# A nanobody against the helical face of a DUF4325 protein

The site on this target, a DUF4325 domain-containing protein from Flavobacteriaceae, posed a problem of mixed chemistry. Its mostly helical surface set aromatic rings and isoleucines among acidic and other polar side chains. A binder had to cover the greasy parts without cutting the polar groups off from water or another hydrogen-bond partner.

Target sequence, possibly one domain of a larger protein: MIQIELNKKYGPVISDEESKLIYDELINLIDNNKTVKLNFKDIITMSTKSAKRIFGEIYFKMKPEDFYNRIIIENASSILQEIIYDSIINYSEGENK

Starting nanobody (VHH): QVQLVESGGGLVQAGGSLRLSCAASGYSYNDKAMGWFRQAPGKEREGVAAMNLIFGTTLYADSVKGRFTISRDKGKNTVYLQMDSLKPEDTATYYCAALRRRSLGPDADHWGQGTQVTVSS

In silico complex, binder last:
């Protein structure tokens, strides 16, 4: 299992540019059959665009069963949980039409 | 369609323990939480415990806090309800449910067939 300490790598706010780096790292780890723990301790916020890039795209690509088993999200604030949850719900196959 | 199969029910004396299992397969993109509900004869189905599948956070009915624990086995797509310190009033048919959100409300997308739990005094 691979652990990513987001605050230590990116600081307390995840920028849209950093969301691209996080997505690329996650895709590489997933393609190499890794399980990934994302530690959101001391992350204040990220944009909805960033959340969709990281989680909406990954959730759709992995399918629900694989996502629930291989992506572990820890220590996200209630505000971040809502941002992430909304990015997954609002990122449907038809959303970009 | 998600399929949900409960097991682990039975007869137990008050103060005893049971562990219910819910095997799930075929999750849809709308299935983001799982819950355990129960229904005694002549009563409405009530939420007991729920878990968010994305974050692993839990919610419990006040009547079961400290006694029941919902958990998930990541490798098997299985959700559990560990029931400790059982009381006669816990006697009911227990159902697992696939939910859009973590909630104790009875508005589930899909229900299992149910498993009977009987607690004798």
């Amino acid at each position: 299992m691979i652990q990513i300490e987001l605050n230590k790598k990116y600081g307390p706010v995840i920028s849209d540019e950093e969301s691209k780096l996080i997505y690329d790292e996650l895709i590489n780890l997933i393609d190499n059959n890794k399980t990934v723990k994302l530690n959101f301790k001391d992350i204040i916020t990220m944009s909805t665009k960033s959340a969709k890039r990281i989680f909406g795209e990954i959730y759709f690509k992995m399918k629900p069963e694989d996502f629930y088993n291989r992506i572990i999200i820890e220590n996200a604030s209630s505000i971040l949980q809502e941002i992430i949850y909304d990015s997954i719900i609002n990122y449907s196959e038809g959303e970009n039409k | 369609q998600v399929q949900l199969v409960e097991s682990g029910g039975g007869l137990v004396q008050a103060g005893g323990s049971l562990r219910l299992s819910c095997a799930a397969s075929g999750y849809s993109y709308n299935d983001k939480a799982m819950g355990w509900f129960r229904q005694a004869p002549g009563k409405e189905r009530e939420g007991v415990a729920a878990m968010n599948l994305i974050f692993g956070t839990t919610l419990y009915a006040d009547s079961v806090k400290g006694r029941f624990t919902i958990s998930r086995d990541k490798g098997k797509n299985t959700v559990y309800l560990q029931m400790d310190s059982l009381k006669p009033e816990d006697t009911a048919t227990y159902y697992c449910a696939a939910l859009r959100r973590r909630s104790l409300g009875p508005d589930a997308d899909h229900w299992g067939q149910g498993t009977q739990v009987t607690v004798s005094s």

Residues were numbered sequentially along each chain, not by an antibody scheme. All structures were computed, and each change in binding was a prediction rather than a measurement. Every variant was built on, and compared with, the best design so far, called the template. The starting design had no reliably placed binding pose.

## Side chains of the CDR1 and CDR2 loops

Swapping the binder's leucine 53 to lysine, in CDR2, was predicted to leave binding about the same. Neither version settled into a dependable pose, so the added positive charge could not be tied to any target partner. Leu53 stayed.

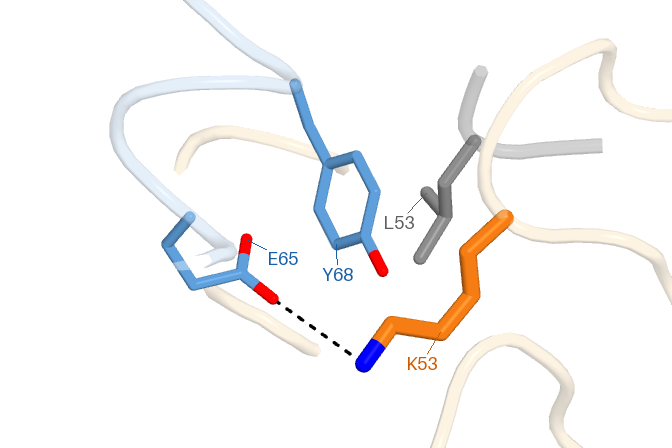
Leucine 53 to lysine, with target Glu65 and Tyr68, showing the old side chain in gray, the new one in orange and target residues in blue, as in all the close-ups. Only one of the repeated predictions is pictured each time, with dashes for its possible hydrogen bonds; the description keeps to bonds found in a majority of the models.

In CDR1, tyrosine 29 to glutamine also made no appreciable difference to predicted binding. A flexible amide replaced the aromatic ring, but the placement remained too uncertain to show what either touched. The template was unchanged.

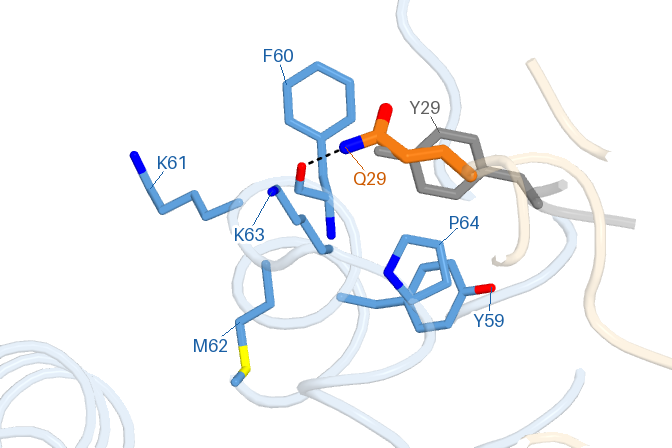
Tyrosine 29 to glutamine, with the target stretch from Tyr59 to Pro64.

Two CDR2 swaps together, leucine 53 to threonine and phenylalanine 55 to arginine, were predicted to impair binding. Both made the loop more polar, which may have cost useful hydrophobic surface. Without a trustworthy pose or either swap alone, the cause stayed open, and both were dropped.

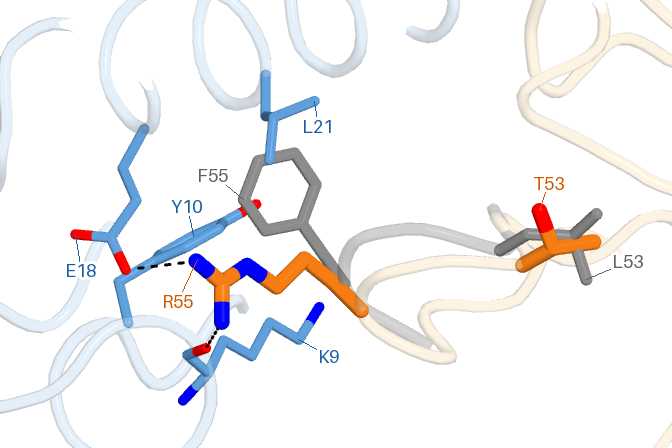
Leucine 53 to threonine and phenylalanine 55 to arginine, with the old binder laid onto the new pose near target Lys9, Tyr10, Glu18 and Leu21.

Changing isoleucine 54 to proline, in the same loop, was likewise predicted to impair binding. Proline restricts the backbone and removes an amide hydrogen, either of which might have disturbed CDR2. There were no reliable contacts to test that idea against, and Ile54 was retained.

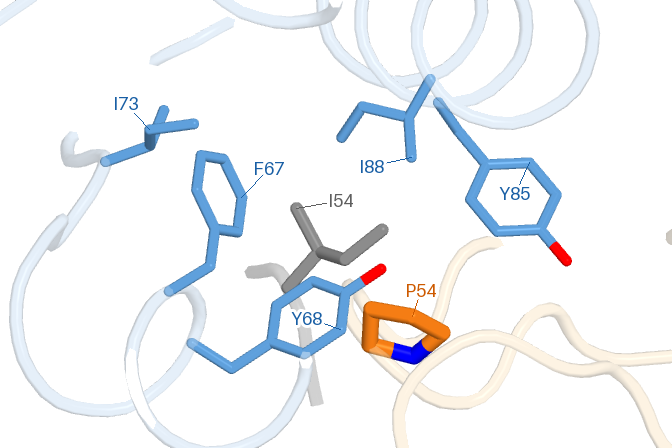
Isoleucine 54 to proline, with target Phe67, Tyr68, Ile73, Tyr85 and Ile88.

The CDR1 swap of lysine 32 to valine was predicted to improve binding greatly. A defined pose emerged, with Val32 resting against target Tyr85. A compact hydrocarbon probably suited this aromatic and aliphatic neighborhood better than a long side chain whose charge needed to stay solvated. This variant became the template.

In its pose, the binder's Tyr27 and Tyr29 lay around target Pro64, while Phe55 in CDR2 reached target Ile73, Gln81 and Ile84.

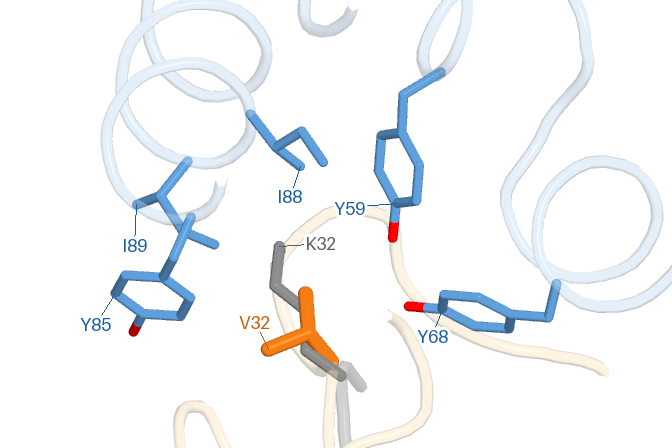
Lysine 32 to valine, with target Tyr59, Tyr68, Tyr85, Ile88 and Ile89.

## The aromatic positions and residue 28

Combining serine 28 to lysine with tyrosine 29 to glycine in CDR1 was predicted to impair binding severely. Ser28 had only grazed target Tyr59 and Pro64, and Lys28 found no lasting partner. Tyr29 had nestled among target Tyr59, Phe60, Lys63, Pro64 and Ser92 and hydrogen-bonded to the Phe60 backbone. Glycine kept only the main-chain hydrogen bond to Tyr59.

Elsewhere, the binder's Tyr27 lost target Glu65 and Tyr68, and framework Arg72 lost its bond to the Tyr68 backbone. New contacts from binder Asn30 to target Ile88 and Ile89 did not compensate. The missing ring was a plausible cause, though the swaps were not separated here. Neither was kept.

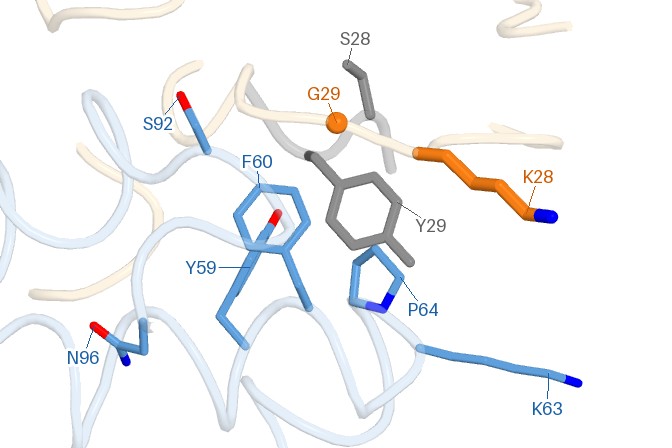
Serine 28 to lysine and tyrosine 29 to glycine, with target Tyr59, Phe60, Lys63, Pro64, Ser92 and Asn96.

Phenylalanine 55 to serine was predicted to impair binding sharply. The CDR2 ring had covered target Ile73, Gln81 and Ile84, and with serine the nanobody no longer held a dependable pose. A small polar side chain presumably could not shield the isoleucines as the ring had, so Phe55 stayed.

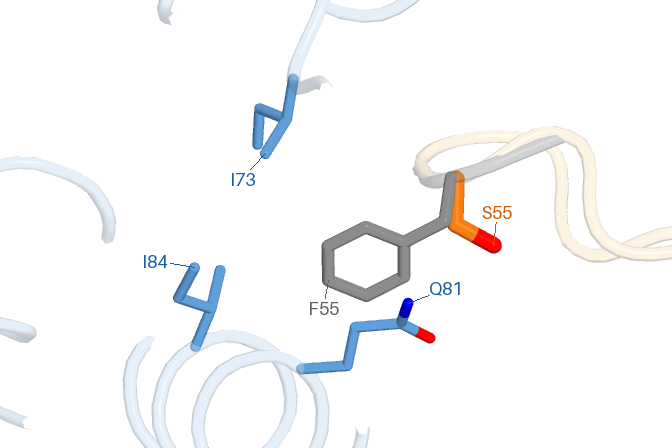
Phenylalanine 55 to serine, with the variant laid onto the earlier design's pose beside target Ile73, Gln81 and Ile84.

Tyrosine 29 to glycine, now paired with phenylalanine 55 to tyrosine, was predicted to impair binding heavily. The swaps removed the ring beside target Phe60 and Pro64 and added a hydroxyl to the ring beside target Ile73 and Ile84. The pose became uncertain and the pair was discarded. Because Gly29 had already appeared in a much poorer variant, this said little about Tyr55 itself.

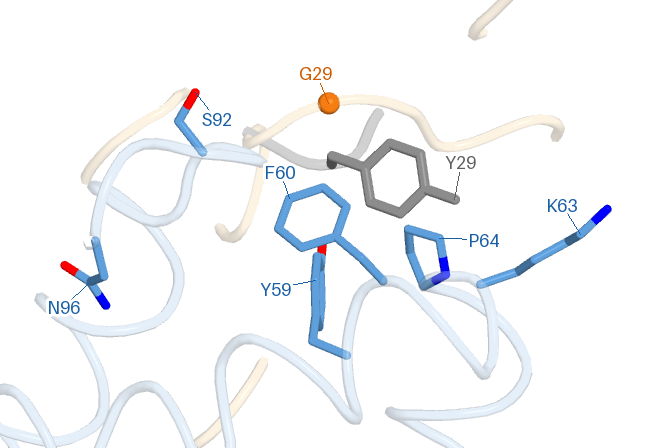
The tyrosine 29 to glycine swap of this pair, with target Tyr59, Phe60, Lys63, Pro64, Ser92 and Asn96.

On its own, tyrosine 29 to aspartate was predicted to impair binding by a wide margin. The defined pose was lost, and the template kept its tyrosine. A short, charged side chain seemed a poor substitute for a ring spread across target Tyr59, Phe60 and Pro64. Glutamine had made no difference here earlier, but in a design with no settled pose to lose.

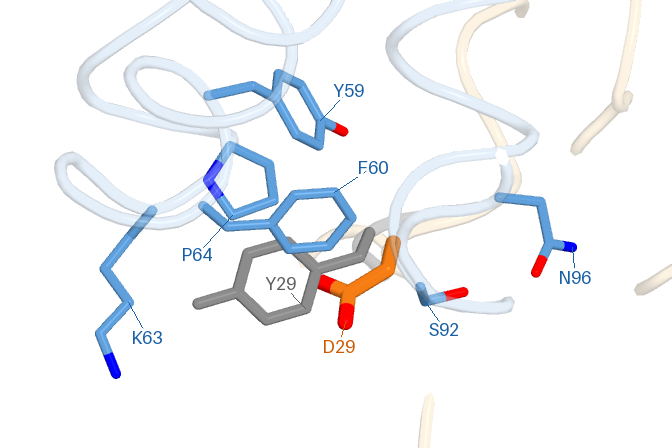
Tyrosine 29 to aspartate, with target Tyr59, Phe60, Lys63, Pro64, Ser92 and Asn96.

Replacing tyrosine 27 with isoleucine in CDR1 was predicted to impair binding markedly. The tyrosine had spanned target Pro64, Glu65 and Tyr68, whereas isoleucine reached only Pro64. Hydrophobicity alone was apparently insufficient, and the ring's reach and flat face probably mattered. Tyr27 was retained.

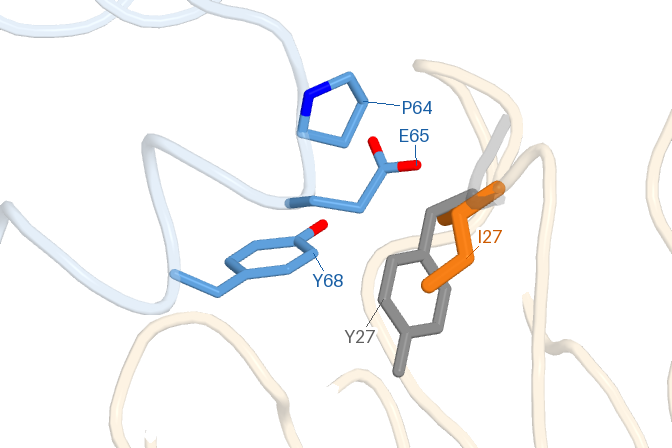
Tyrosine 27 to isoleucine, with target Pro64, Glu65 and Tyr68.

Serine 28 to valine was predicted to impair binding strongly, too. Serine's light touch on target Tyr59 and Pro64 gave way to no persistent contact. Both neighbors suffered: binder Tyr27 came off target Tyr68, and binder Tyr29 came off target Lys63. Position 28 may therefore have acted indirectly, by positioning the rings on either side. The valine was not adopted.

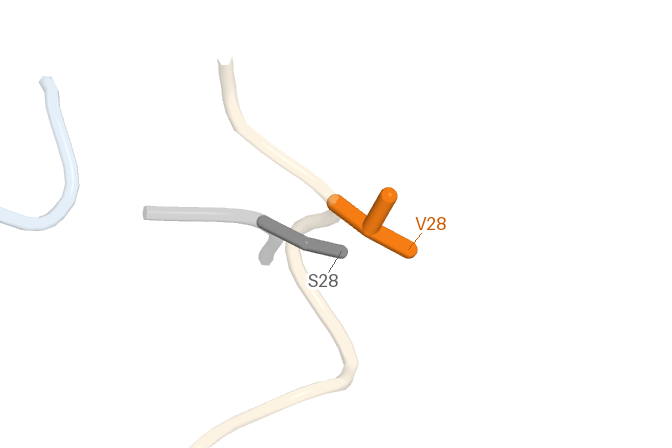
Serine 28 to valine, with no target residue near enough to be drawn.

## CDR1 near target Tyr59, Tyr68 and Tyr85

Enlarging valine 32 to isoleucine was predicted to impair binding substantially. Ile32 kept the contact with target Tyr85 and added Ile89, while binder Ile54 gained target Phe67 and Tyr68. These additions did not explain the decline, although the extra carbon may have shifted how the loops sat. Val32 remained.

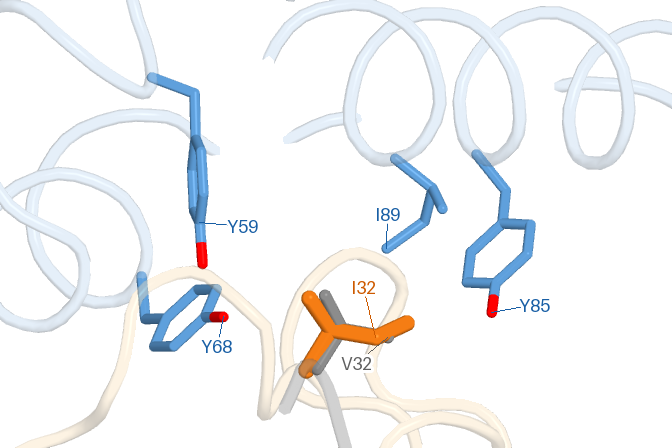
Valine 32 to isoleucine, with target Tyr59, Tyr68, Tyr85 and Ile89.

Serine 28 to threonine together with aspartate 31 to valine was predicted to improve binding. Thr28 brushed target Tyr59 and Pro64 just as serine had. Asp31 had scarcely met target Tyr68, but Val31 used its backbone to hydrogen-bond with Tyr59 and Tyr68. Binder Gly26 also gained a main-chain bond to target Glu65, Ile54 reached target Tyr85, and framework Asn77 bonded to target Asn69.

Removing a negative charge may have let CDR1 settle better on this partly acidic face. Threonine, unlike the similarly shaped valine tried at 28, also preserved a hydroxyl. Neither swap could be credited alone, and both entered the template.

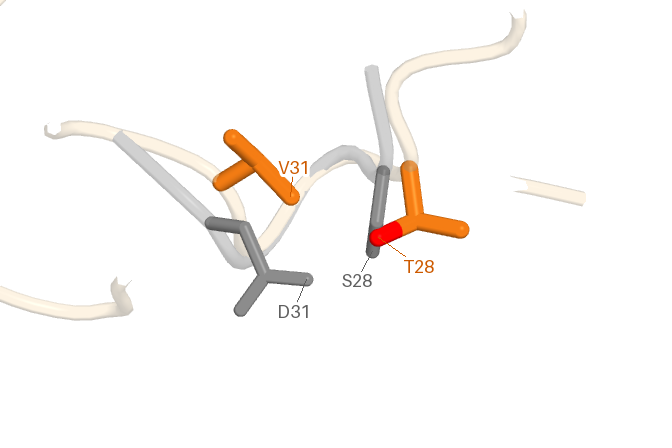
Serine 28 to threonine and aspartate 31 to valine, with no target residue near enough to be drawn.

## CDR2 near target Tyr68 and Ile88

Shortening isoleucine 54 to valine was predicted to impair binding greatly. Ile54 had rested on target Tyr85 and Ile88. Valine kept Ile88 but exchanged Tyr85 for Phe67 and Tyr68. Binder Tyr29 lost its bond to target Lys63 and its contact with Ser92, and the bond between binder Asn77 and target Asn69 disappeared, although Arg100 in CDR3 gained target Ile89.

Losing one carbon seemed to have reseated the nanobody, with effects well beyond CDR2. The template kept Ile54.

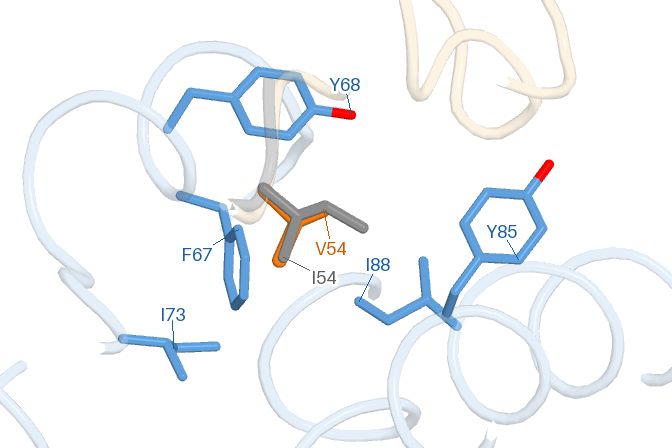
Isoleucine 54 to valine, with target Phe67, Tyr68, Ile73, Tyr85 and Ile88.

Leucine 53 to phenylalanine was predicted to impair binding severely. Both side chains lay against target Tyr68, so the ring found no new partner. Meanwhile, in CDR1, Gly26 lost its bond to target Glu65, Tyr27 left target Tyr68, and Tyr29 lost its bond to target Lys63. The bulkier group may have crowded the area around Tyr68 and displaced that loop. Leu53 stayed.

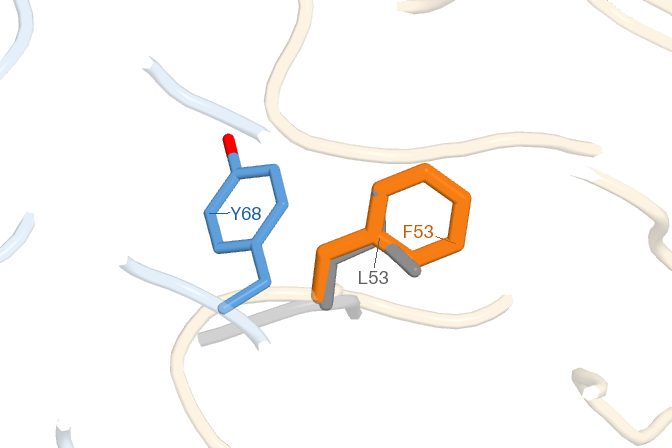
Leucine 53 to phenylalanine, with target Tyr68.

## CDR1 near target Phe60 and Ile89

Tyrosine 29 to phenylalanine was predicted to impair binding, though less drastically than aspartate had on the earlier template. The ring still met target Tyr59, Phe60, Lys63, Pro64 and Ser92, and the main-chain bond to Tyr59 survived. Gone were the hydrogen bonds to Lys63 and the Phe60 backbone, along with the contact with Asn96. This suggested that the ring supplied the packing while the hydroxyl secured it, and Tyr29 was kept.

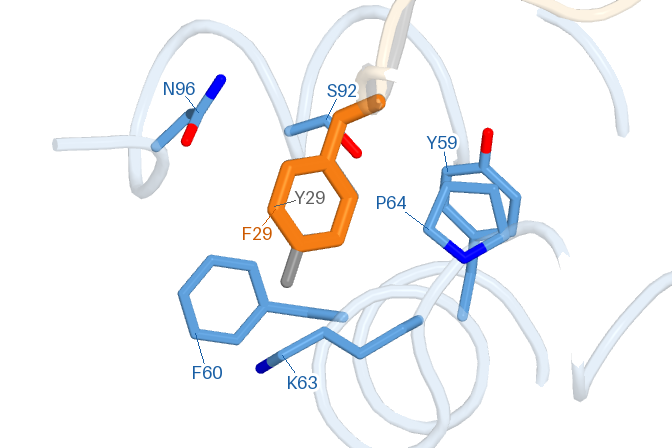
Tyrosine 29 to phenylalanine, with target Tyr59, Phe60, Lys63, Pro64, Ser92 and Asn96.

Valine 32 to leucine was also predicted to impair binding. In this template Val32 touched target Tyr85 and Ile89, and leucine extended to Tyr59 and Ile88 as well. Binder Ile54 gained target Phe67, and Arg101 in CDR3 gained a main-chain bond to Tyr85 and a salt bridge with Asp86. However, binder Tyr29 lost target Ser92, and binder Asn77 lost target Asn69.

As with isoleucine, a larger side chain made more contacts yet fared worse, perhaps by disturbing the fit elsewhere. The swap was not kept.

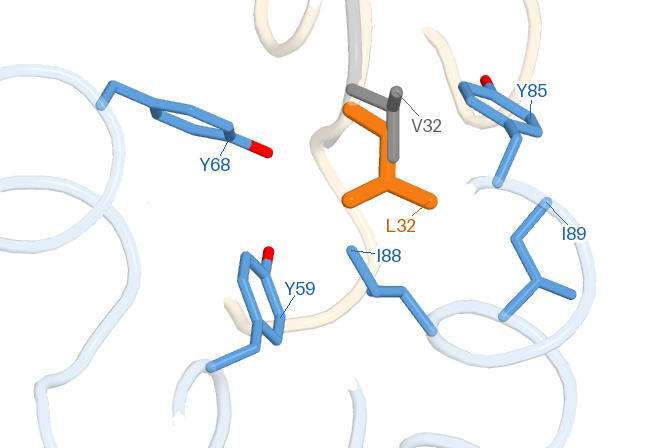
Valine 32 to leucine, with target Tyr59, Tyr68, Tyr85, Ile88 and Ile89.

## The whole interface

The best design carried serine 28 to threonine, aspartate 31 to valine and lysine 32 to valine, all in CDR1. It was predicted to bind far better than the starting nanobody, although its modelled interface was only moderately certain.

Final sequence: QVQLVESGGGLVQAGGSLRLSCAASGYTYNVVAMGWFRQAPGKEREGVAAMNLIFGTTLYADSVKGRFTISRDKGKNTVYLQMDSLKPEDTATYYCAALRRRSLGPDADHWGQGTQVTVSS

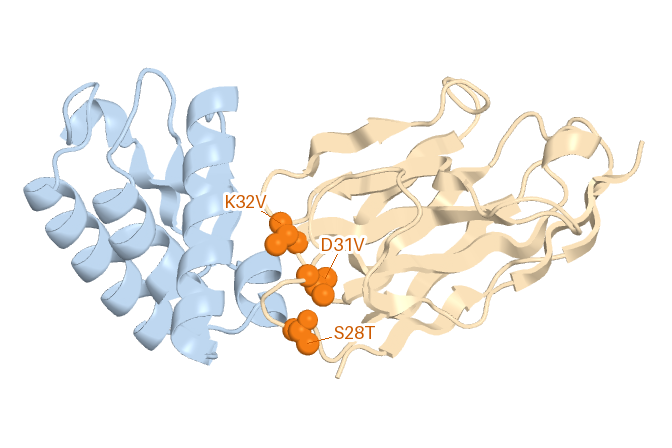
The final complex, with the target in pale blue, the binder in pale orange and the side chains that differed from the start as orange spheres.

The predictions favored aromatic rings at three binder positions: Tyr27 across target Pro64, Glu65 and Tyr68; Tyr29 beside target Tyr59, Phe60 and Pro64, with its hydroxyl available for hydrogen bonds; and Phe55 over target Ile73 and Ile84. They also favored closely sized aliphatic groups, with Val32 on target Tyr85 and Ile89, Leu53 on Tyr68, and Ile54 on Tyr85 and Ile88. A small hydroxyl-bearing residue suited position 28, and valine at 31 was favored in combination with Thr28.

Polar contacts completed the model. Main-chain bonds tied CDR1 to target Tyr59, Glu65 and Tyr68, framework Arg72 and Asn77 met target Asn69, and CDR3's Arg100 and Arg101 paired with target Glu93 and Glu82, respectively. The framework and CDR3 residues were never swapped, so their importance remained untested.

The predictions argued against removing the rings, placing a charge at 29 or 32, putting valine at 28, enlarging 32 or 53, and using valine or proline at 54. Above all, they favored side chains that let both loops sit properly together over those that merely touched more of the target.